The site considered here poses a problem of mixed chemistry: its helices expose aromatic and aliphatic side chains among amides, hydroxyls and charges, so a binder must cover the nonpolar surface without stranding the polar groups. The target is a MurR/RpiR family transcriptional regulator from Staphylococcus, possibly a single domain of it, and the binder is a 79-residue, three-helix minibinder.

Target sequence: MQIASYVNTHIEECKNMKIQDLAVHTHASNATIHRFTRKLGFDGYSDFKSFLKFENEKKNQLPSDSMEQFKQEIANTFS

Starting binder sequence: SKEEEIIEQMIDIVNNLKKAIKKEAKNNPEILKKFLKLAFSLGFEVYAKLEKISPEGSKEKKKLKKAIKELEKLIEEVL

Computed backbone of the complex, before any changes:
């Protein structure tokens, strides 16, 4: 199972999940999960969980307005 | 319709981010990391929207699911 896909579809559970439990759910090792978070640019698994908590809070906002924010973020970073 | 418009906007944003990631994958690790984090954030919005699309077999749901699955595959490929 892909780690990104599992996390994207299970954010409520993952935001407080121990690394060992995520590894079991994704059929990966703790080391594989740790490397995944480091390659994404997080400072370890704890930083990754903080990101998930922040993203989970955002999904309680008005979702239609977030599409314009994504367009702006891509344009700002890309240029 | 309003629903179709939102779904098409999401698909367009997903595809634009895929292009940005492909362009930066070899050339700029710090920009790539920003795009990968943005891709994860977009994924949360896309999966939240997918849960709300009533007909499980609708063309709109299938298109959006395909787009996000391609983005997730690209994330794994560049890591």
């Amino acid at each position: 199972m892909q780690i990104a896909s599992y996390v994207n579809t299970h954010i409520e559970e993952c935001k407080n999940m121990k690394i060992q439990d995520l590894a079991v759910h994704t059929h990966a090792s703790n080391a594989t999960i740790h490397r995944f978070t480091r390659k994404l640019g997080f400072d370890g698994y704890s930083d990754f969980k903080s990101f998930l908590k922040f993203e989970n809070e955002k999904k309680n906002q008005l979702p239609s307005d977030s599409m314009e924010q994504f367009k702006q973020e891509i344009a700002n970073t890309f240029s | 319709s309003k629903e179709e418009e939102i779904i098409e906007q999401m698909i367009d944003i997903v595809n634009n981010l895929k292009k940005a990631i492909k362009k930066e994958a070899k050339n700029n690790p710090e920009i790539l990391k920003k795009f990968l984090k943005l891709a994860f954030s977009l994924g949360f919005e896309v999966y939240a929207k997918l849960e709300k699309i009533s007909p499980e077999g609708s063309k709109e749901k299938k298109k959006l699911k395909k787009a996000i699955k391609e983005l997730e595959k690209l994330i794994e490929e560049v890591l």

All structures and outcomes described here are computed predictions, and none was measured. At the outset, binder helix 1 lies against target Met67, Lys71, Ile74 and Phe78, helix 2 runs across the site, and helix 3 meets the target's N-terminal region. Each round modifies the working design, meaning the best so far, and is judged against it.

Round 1 puts leucine in place of Phe40, in binder helix 2. Under this substitution, predicted affinity for the target goes up. The phenylalanine touches target Ala4, Val7, Phe36 and Phe51, whereas the leucine keeps Ala4 and Phe51 and reaches the target's own Leu40. Binder Lys37 shifts from target Gly41 to Phe51, and binder Glu72 loses a hydrogen bond to target Asn8. A smaller, more pliable side chain may fit this nonpolar patch more comfortably than a ring. The leucine is carried forward.

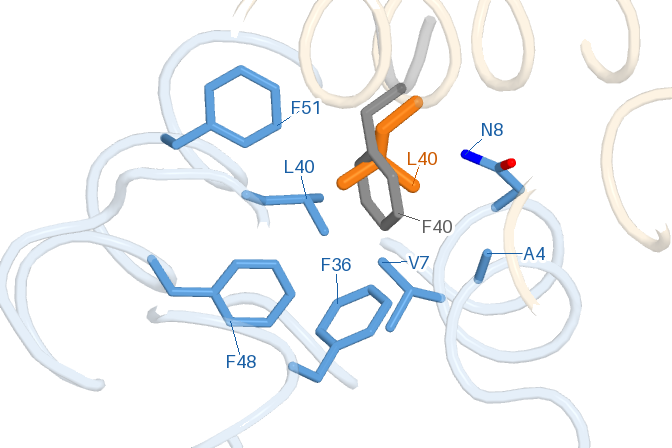
Leucine (orange) in place of binder Phe40 (gray), with target residues including Ala4, Val7, Phe36, Leu40 and Phe51 in blue. Each close-up shows one of several predicted models, with close polar atoms joined by dashes; the text goes by what most predictions agree on, which may be fewer bonds.

Round 2 tests tyrosine in place of Phe44, also in helix 2. The variant is expected to bind far worse. The phenylalanine sits among target Val7, Asn8, Ile11, Phe51, Leu52 and Glu55, and with tyrosine the binder cannot be placed reliably. The added hydroxyl may lack room or a partner in this largely nonpolar pocket. Phe44 stays.

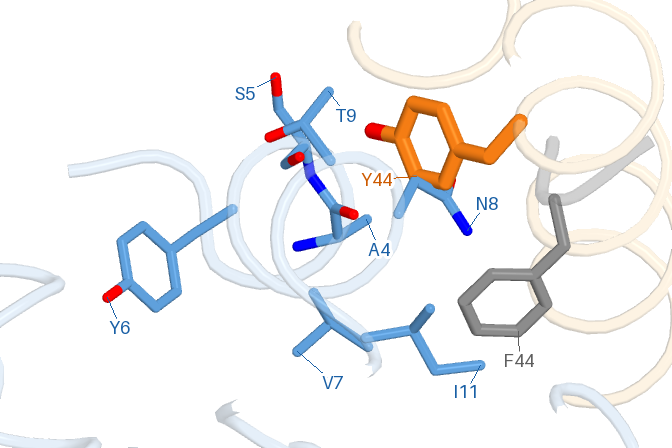
Tyrosine in place of binder Phe44, overlaid on the earlier design's pose near target Val7, Asn8 and Ile11.

Round 3 introduces arginine in place of Leu42 on the same helix, and the prediction for this variant is much weaker binding. The leucine rests on target Met67 and Phe70, while the variant has no dependable bound structure. Burying a charge against these nonpolar groups is a plausible cause, and the substitution is dropped.

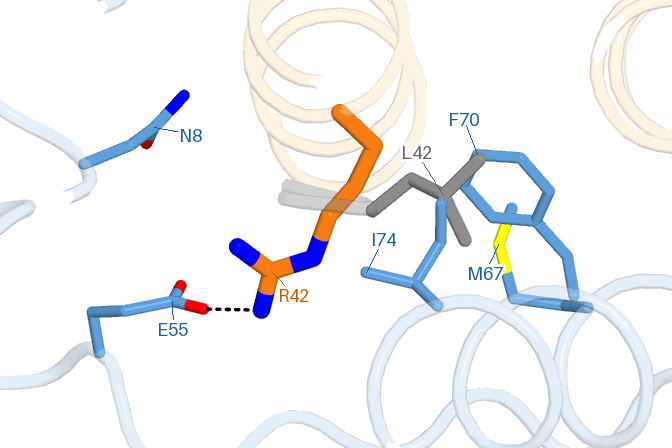
Arginine in place of binder Leu42, with target Met67, Phe70 and Ile74.

Round 4 combines leucine in place of Phe35 with tyrosine in place of Phe44. Applied to helix 2, the pair yields a far looser binder in the model. Binder Phe35 ordinarily covers target Ile74, Thr77 and Phe78, but the variant's placement is too uncertain to assign contacts. Since the tyrosine is already damaging alone, the effect of leucine at position 35 remains unknown. Neither is kept.

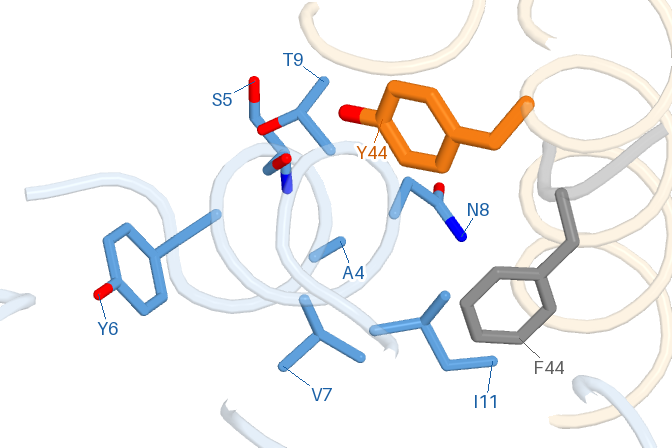
Tyrosine in place of binder Phe44, superimposed on the earlier design's pose beside target Val7, Asn8, Thr9 and Ile11.

Round 5 puts methionine in place of Glu72, in helix 3, and its effect is to raise predicted affinity. The glutamate hydrogen-bonds to target Ser5; the methionine gives up that bond and lies along Ala4, Ser5 and Asn8. Among other shifts, binder Leu38 reaches target Ile74 and binder Glu45 bonds to target Ser66. A flexible, uncharged chain may cover this stretch of small residues without the cost of desolvating a carboxylate. Met72 joins the working design.

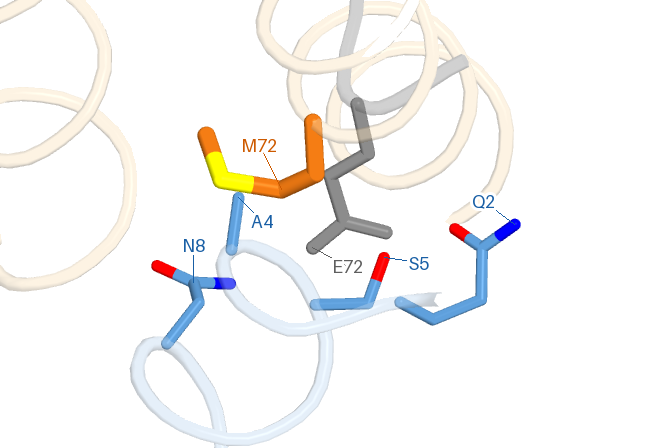
Methionine in place of binder Glu72, with target Gln2, Ala4, Ser5 and Asn8.

In round 6, with asparagine in place of Ser41 in helix 2, computed affinity falls sharply. The serine hydrogen-bonds to target Glu55 and touches Phe70. Asparagine contacts Phe51, Glu55 and Phe70 but makes no such bond, and binder Phe44 also loses touch with Glu55. The position appears to need a compact, well-aimed hydroxyl more than extra bulk, and serine is retained.

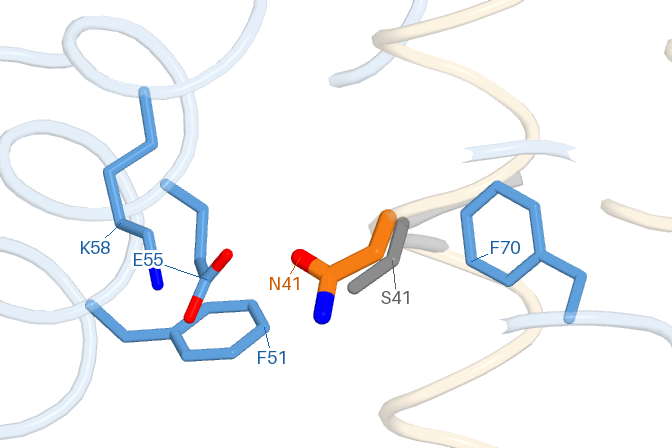
Asparagine in place of binder Ser41, with target Phe51, Glu55, Lys58 and Phe70.

The round 7 variant, with arginine in place of Met72, is predicted to bind far worse. Methionine's fit along target Ala4, Ser5 and Asn8 gives way to a complex of uncertain arrangement. Methionine thus outperforms both an acidic and a basic residue, suggesting that this spot prefers neutral packing to either charge. It remains in the working design.

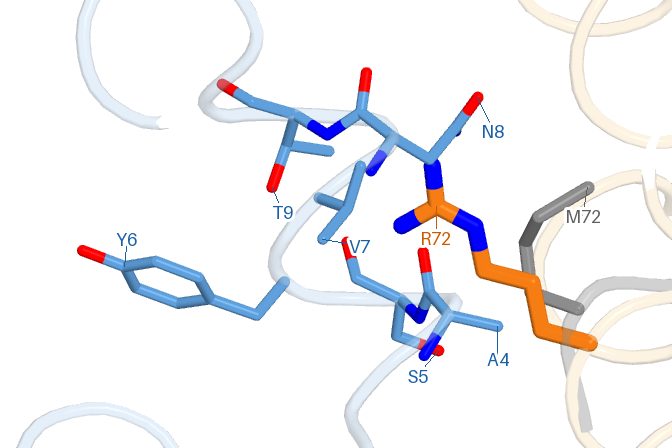
Arginine in place of binder Met72, laid onto the earlier design's pose by target Ala4, Ser5 and Asn8.

Round 8 applies tyrosine in place of Leu79 at the binder's C-terminus, which yields a much looser predicted binder. The leucine nestles against target Phe36, Lys39 and Leu40, and no credible docked arrangement emerges for the variant. Although it ends the chain, this position may have too little room for a long, rigid phenol. Leucine is kept.

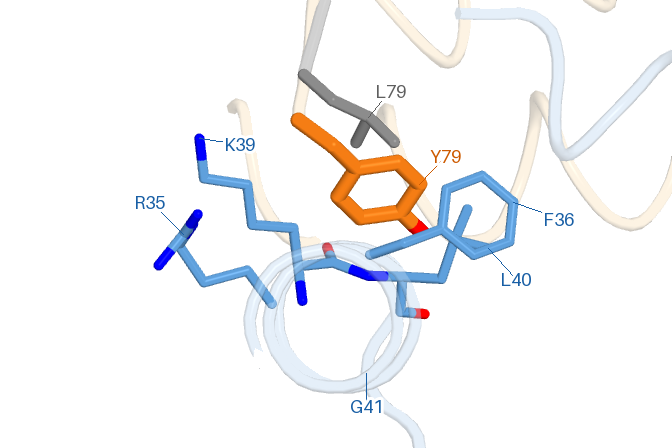
Tyrosine in place of binder Leu79, overlaid on the earlier design's pose near target Phe36, Lys39 and Leu40.

Round 9 pairs asparagine in place of Gln9, in helix 1, with alanine in place of Ile75, in helix 3. Together they greatly lower modelled affinity. Binder Gln9 touches target Met67 and binder Ile75 touches target Ala4; with both shortened, the binding geometry is unresolved. Lost packing at either position could be responsible, and both substitutions are discarded.

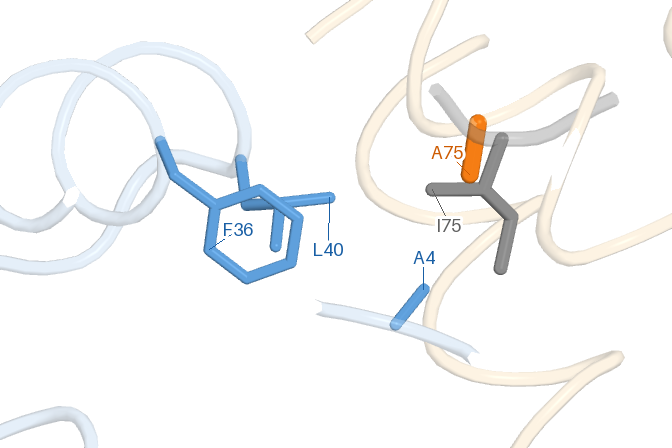
Alanine in place of binder Ile75, superimposed on the earlier design's pose with target Ala4, Phe36 and Leu40.

Round 10 puts leucine in place of Phe44 and valine in place of Leu79. Under these substitutions, predicted affinity drops steeply. Binder Leu44 keeps most of the ring's neighbors but misses target Leu52, while binder Val79 still meets target Phe36, Lys39 and Leu40 and adds a backbone hydrogen bond to Lys39. Farther away, binder Leu17, Phe35 and Leu38 all lose target Ile74. The smaller side chains may change how the whole binder seats, though neither can be singled out. The working design is unchanged.

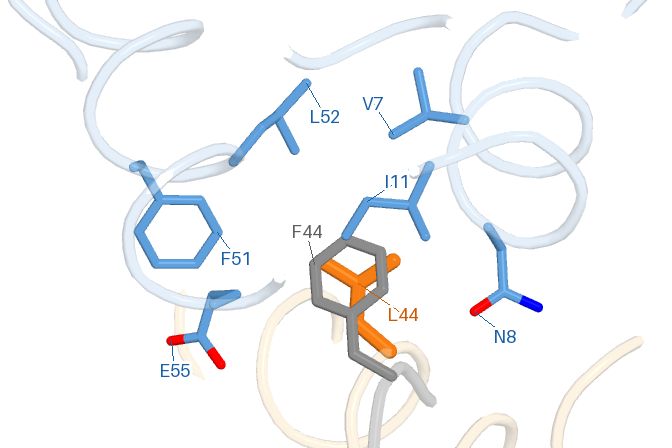
Leucine in place of binder Phe44, with target Val7, Asn8, Ile11, Leu52 and Glu55.

Round 11 brings lysine in place of Ile31 and arginine in place of Lys37, both in helix 2. This variant is expected to bind better. The isoleucine only grazes target Thr77, whereas the lysine lies against it and hydrogen-bonds to the backbone of Phe78. At position 37, arginine keeps contact with target Phe42 and exchanges packing on Gly41 for a bond to the backbone of target Leu40. Both long donors plausibly satisfy exposed carbonyls at the ends of target helices, but their contributions cannot be separated. Both are carried forward.

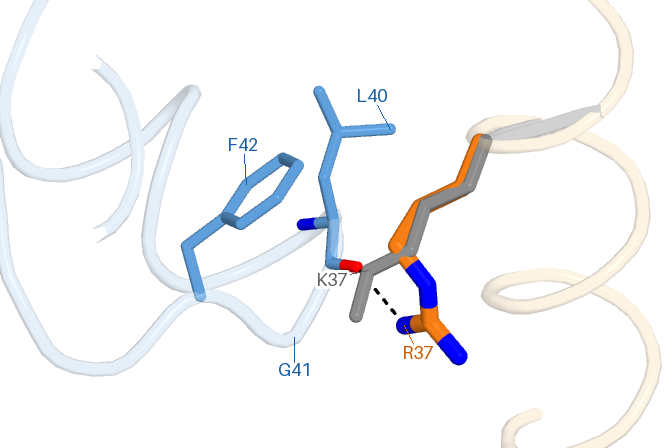
Arginine in place of binder Lys37, with target Leu40, Gly41 and Phe42.

Round 12 tests isoleucine in place of Leu38 with arginine in place of Tyr47, again in helix 2, and the prediction for this variant is stronger binding. The isoleucine holds target Phe70 and Glu73 but releases Ile74. The arginine preserves the tyrosine's packing on target Asn8 and Thr9 and adds a hydrogen bond to Asn8. The backbone of binder Gly43 also bonds to Asn8, and binder Val46 reaches target Met67. Better pairing of the Asn8 amide may explain the gain, although neither substitution is tested alone. Both enter the working design.

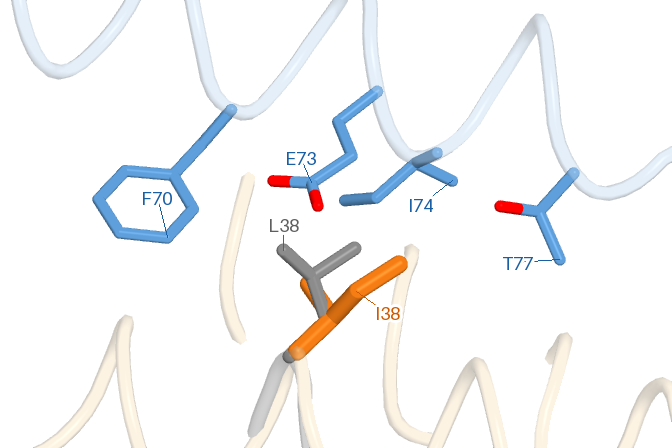
Isoleucine in place of binder Leu38, with target Phe70, Glu73, Ile74 and Thr77.

In round 13, tyrosine in place of Phe44, applied to the updated working design, yields a far looser binder by prediction. The phenylalanine engages target Val7, Asn8, Ile11, Leu52 and Glu55, but the tyrosine finds no consistent partner. Hydrogen bonds from binder Arg37 to the target Leu40 backbone and from binder Ser41 to target Lys58 also disappear. The pocket seems to exclude the hydroxyl in this background too, and Phe44 is retained.

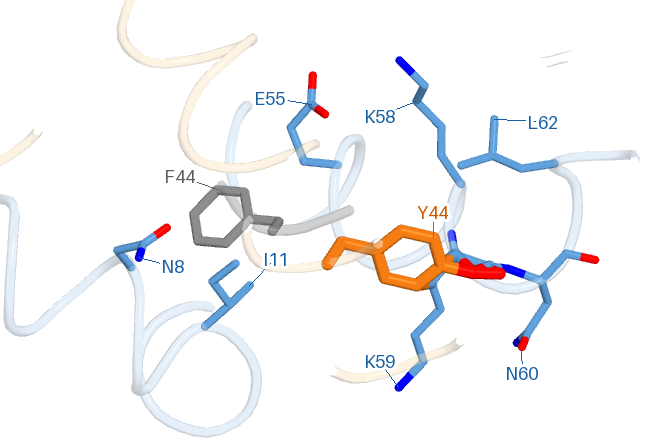
Tyrosine in place of binder Phe44, with target Asn8, Ile11, Glu55, Lys58 and Lys59.

Round 14 puts methionine in place of Glu24, in helix 1, and this markedly lowers computed affinity. The glutamate merely brushes target Phe78, and the methionine is similarly marginal at Thr77. Binder Lys31 loses its bond to the target Phe78 backbone, and binder Lys34 and Phe35 lose target Thr77 and Ile74, respectively. The contacts of position 24 itself do not explain so large an effect. The glutamate stays.

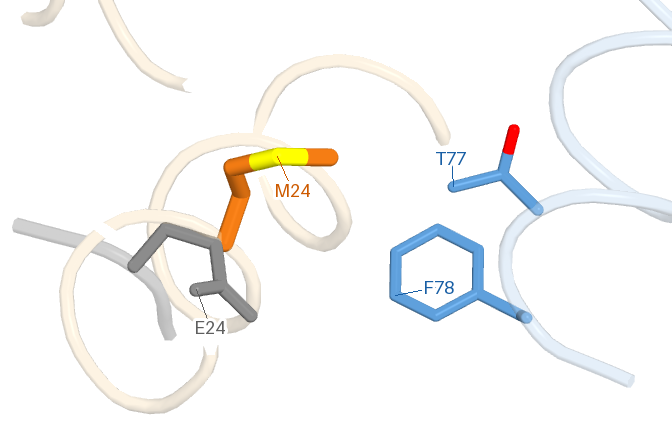
Methionine in place of binder Glu24, with target Thr77 and Phe78.

Round 15 combines tryptophan in place of Lys33 with isoleucine in place of Glu45. Under these helix 2 substitutions, expected affinity goes down substantially. Position 33 moves from target Lys39 and Leu40 to Leu40 and Gly41. The glutamate hydrogen-bonds to target Ser66 and lies against Met67 and Phe70, whereas isoleucine cannot form that bond and touches Lys58, Leu62 and Phe70. Binder Lys31, Lys34 and Phe35 suffer the same losses as in round 14. The added nonpolar surface may not repay the lost hydrogen bonding, but blame cannot be apportioned. Neither substitution is adopted.

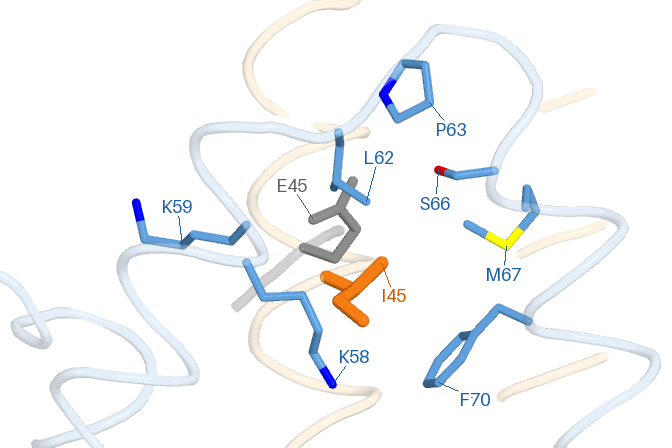
Isoleucine in place of binder Glu45, with target Lys58, Leu62, Ser66, Met67 and Phe70.

The round 16 variant, with alanine in place of Gly43 in helix 2, is predicted to bind worse. Its backbone still hydrogen-bonds to target Asn8, but binder Val46 loses target Met67 and binder Lys49 loses a bond to the backbone of target Pro63. Alanine usually stabilizes a helix relative to glycine, yet here its methyl may nudge the helix out of position. Glycine is kept.

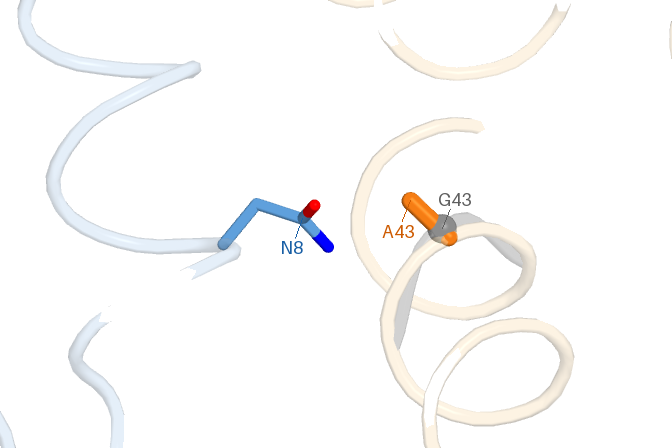
Alanine in place of binder Gly43, with target Asn8.

The best design overall comes from round 12 and differs from the start by Lys31, Arg37, Ile38, Leu40, Arg47 and Met72. It is predicted to bind far better than the starting binder, and its interface is modelled with confidence.

Final binder sequence: SKEEEIIEQMIDIVNNLKKAIKKEAKNNPEKLKKFLRIALSLGFEVRAKLEKISPEGSKEKKKLKKAIKELMKLIEEVL

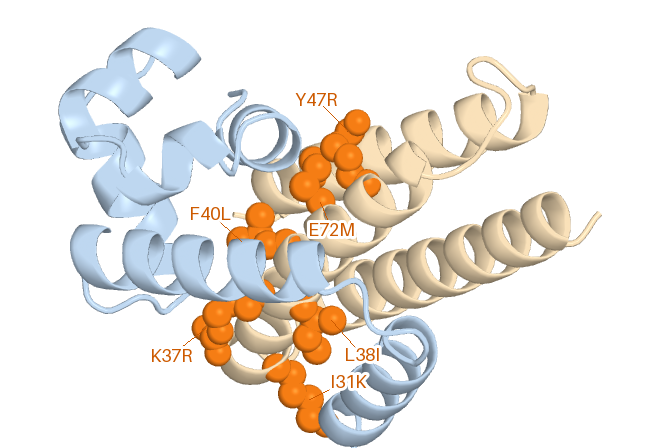
The whole final complex, with the target in pale blue, the binder in pale orange and side chains that differ from the start as orange spheres.

The predictions favor an interface carried by a nonpolar face of binder helix 2. Phenylalanine at position 44 fills the pocket by target Val7, Ile11 and Leu52, leucine at 40 meets target Phe51, and leucine at 42 covers target Met67 and Phe70. Beyond this helix, the preference is for neutral methionine at 72 along the target's first helix and leucine at 79 against target Phe36, Lys39 and Leu40. Binder Phe35, Ile38 and Ile75 and the nonpolar face of helix 1 extend the packing, and binder Glu76 bonds to the target's N-terminal backbone, although none of these is tested in isolation.

Among polar contacts, the predictions favor a small hydroxyl at binder position 41, facing target Glu55. On the evidence of paired substitutions, they also favor glutamate at 45 facing target Ser66, and long donors at 31, 37 and 47 that reach target backbone carbonyls and Asn8. They disfavor tyrosine at 44 or 79, arginine at 42, either charge at 72, asparagine at 41, methionine at 24 and even an added methyl at 43.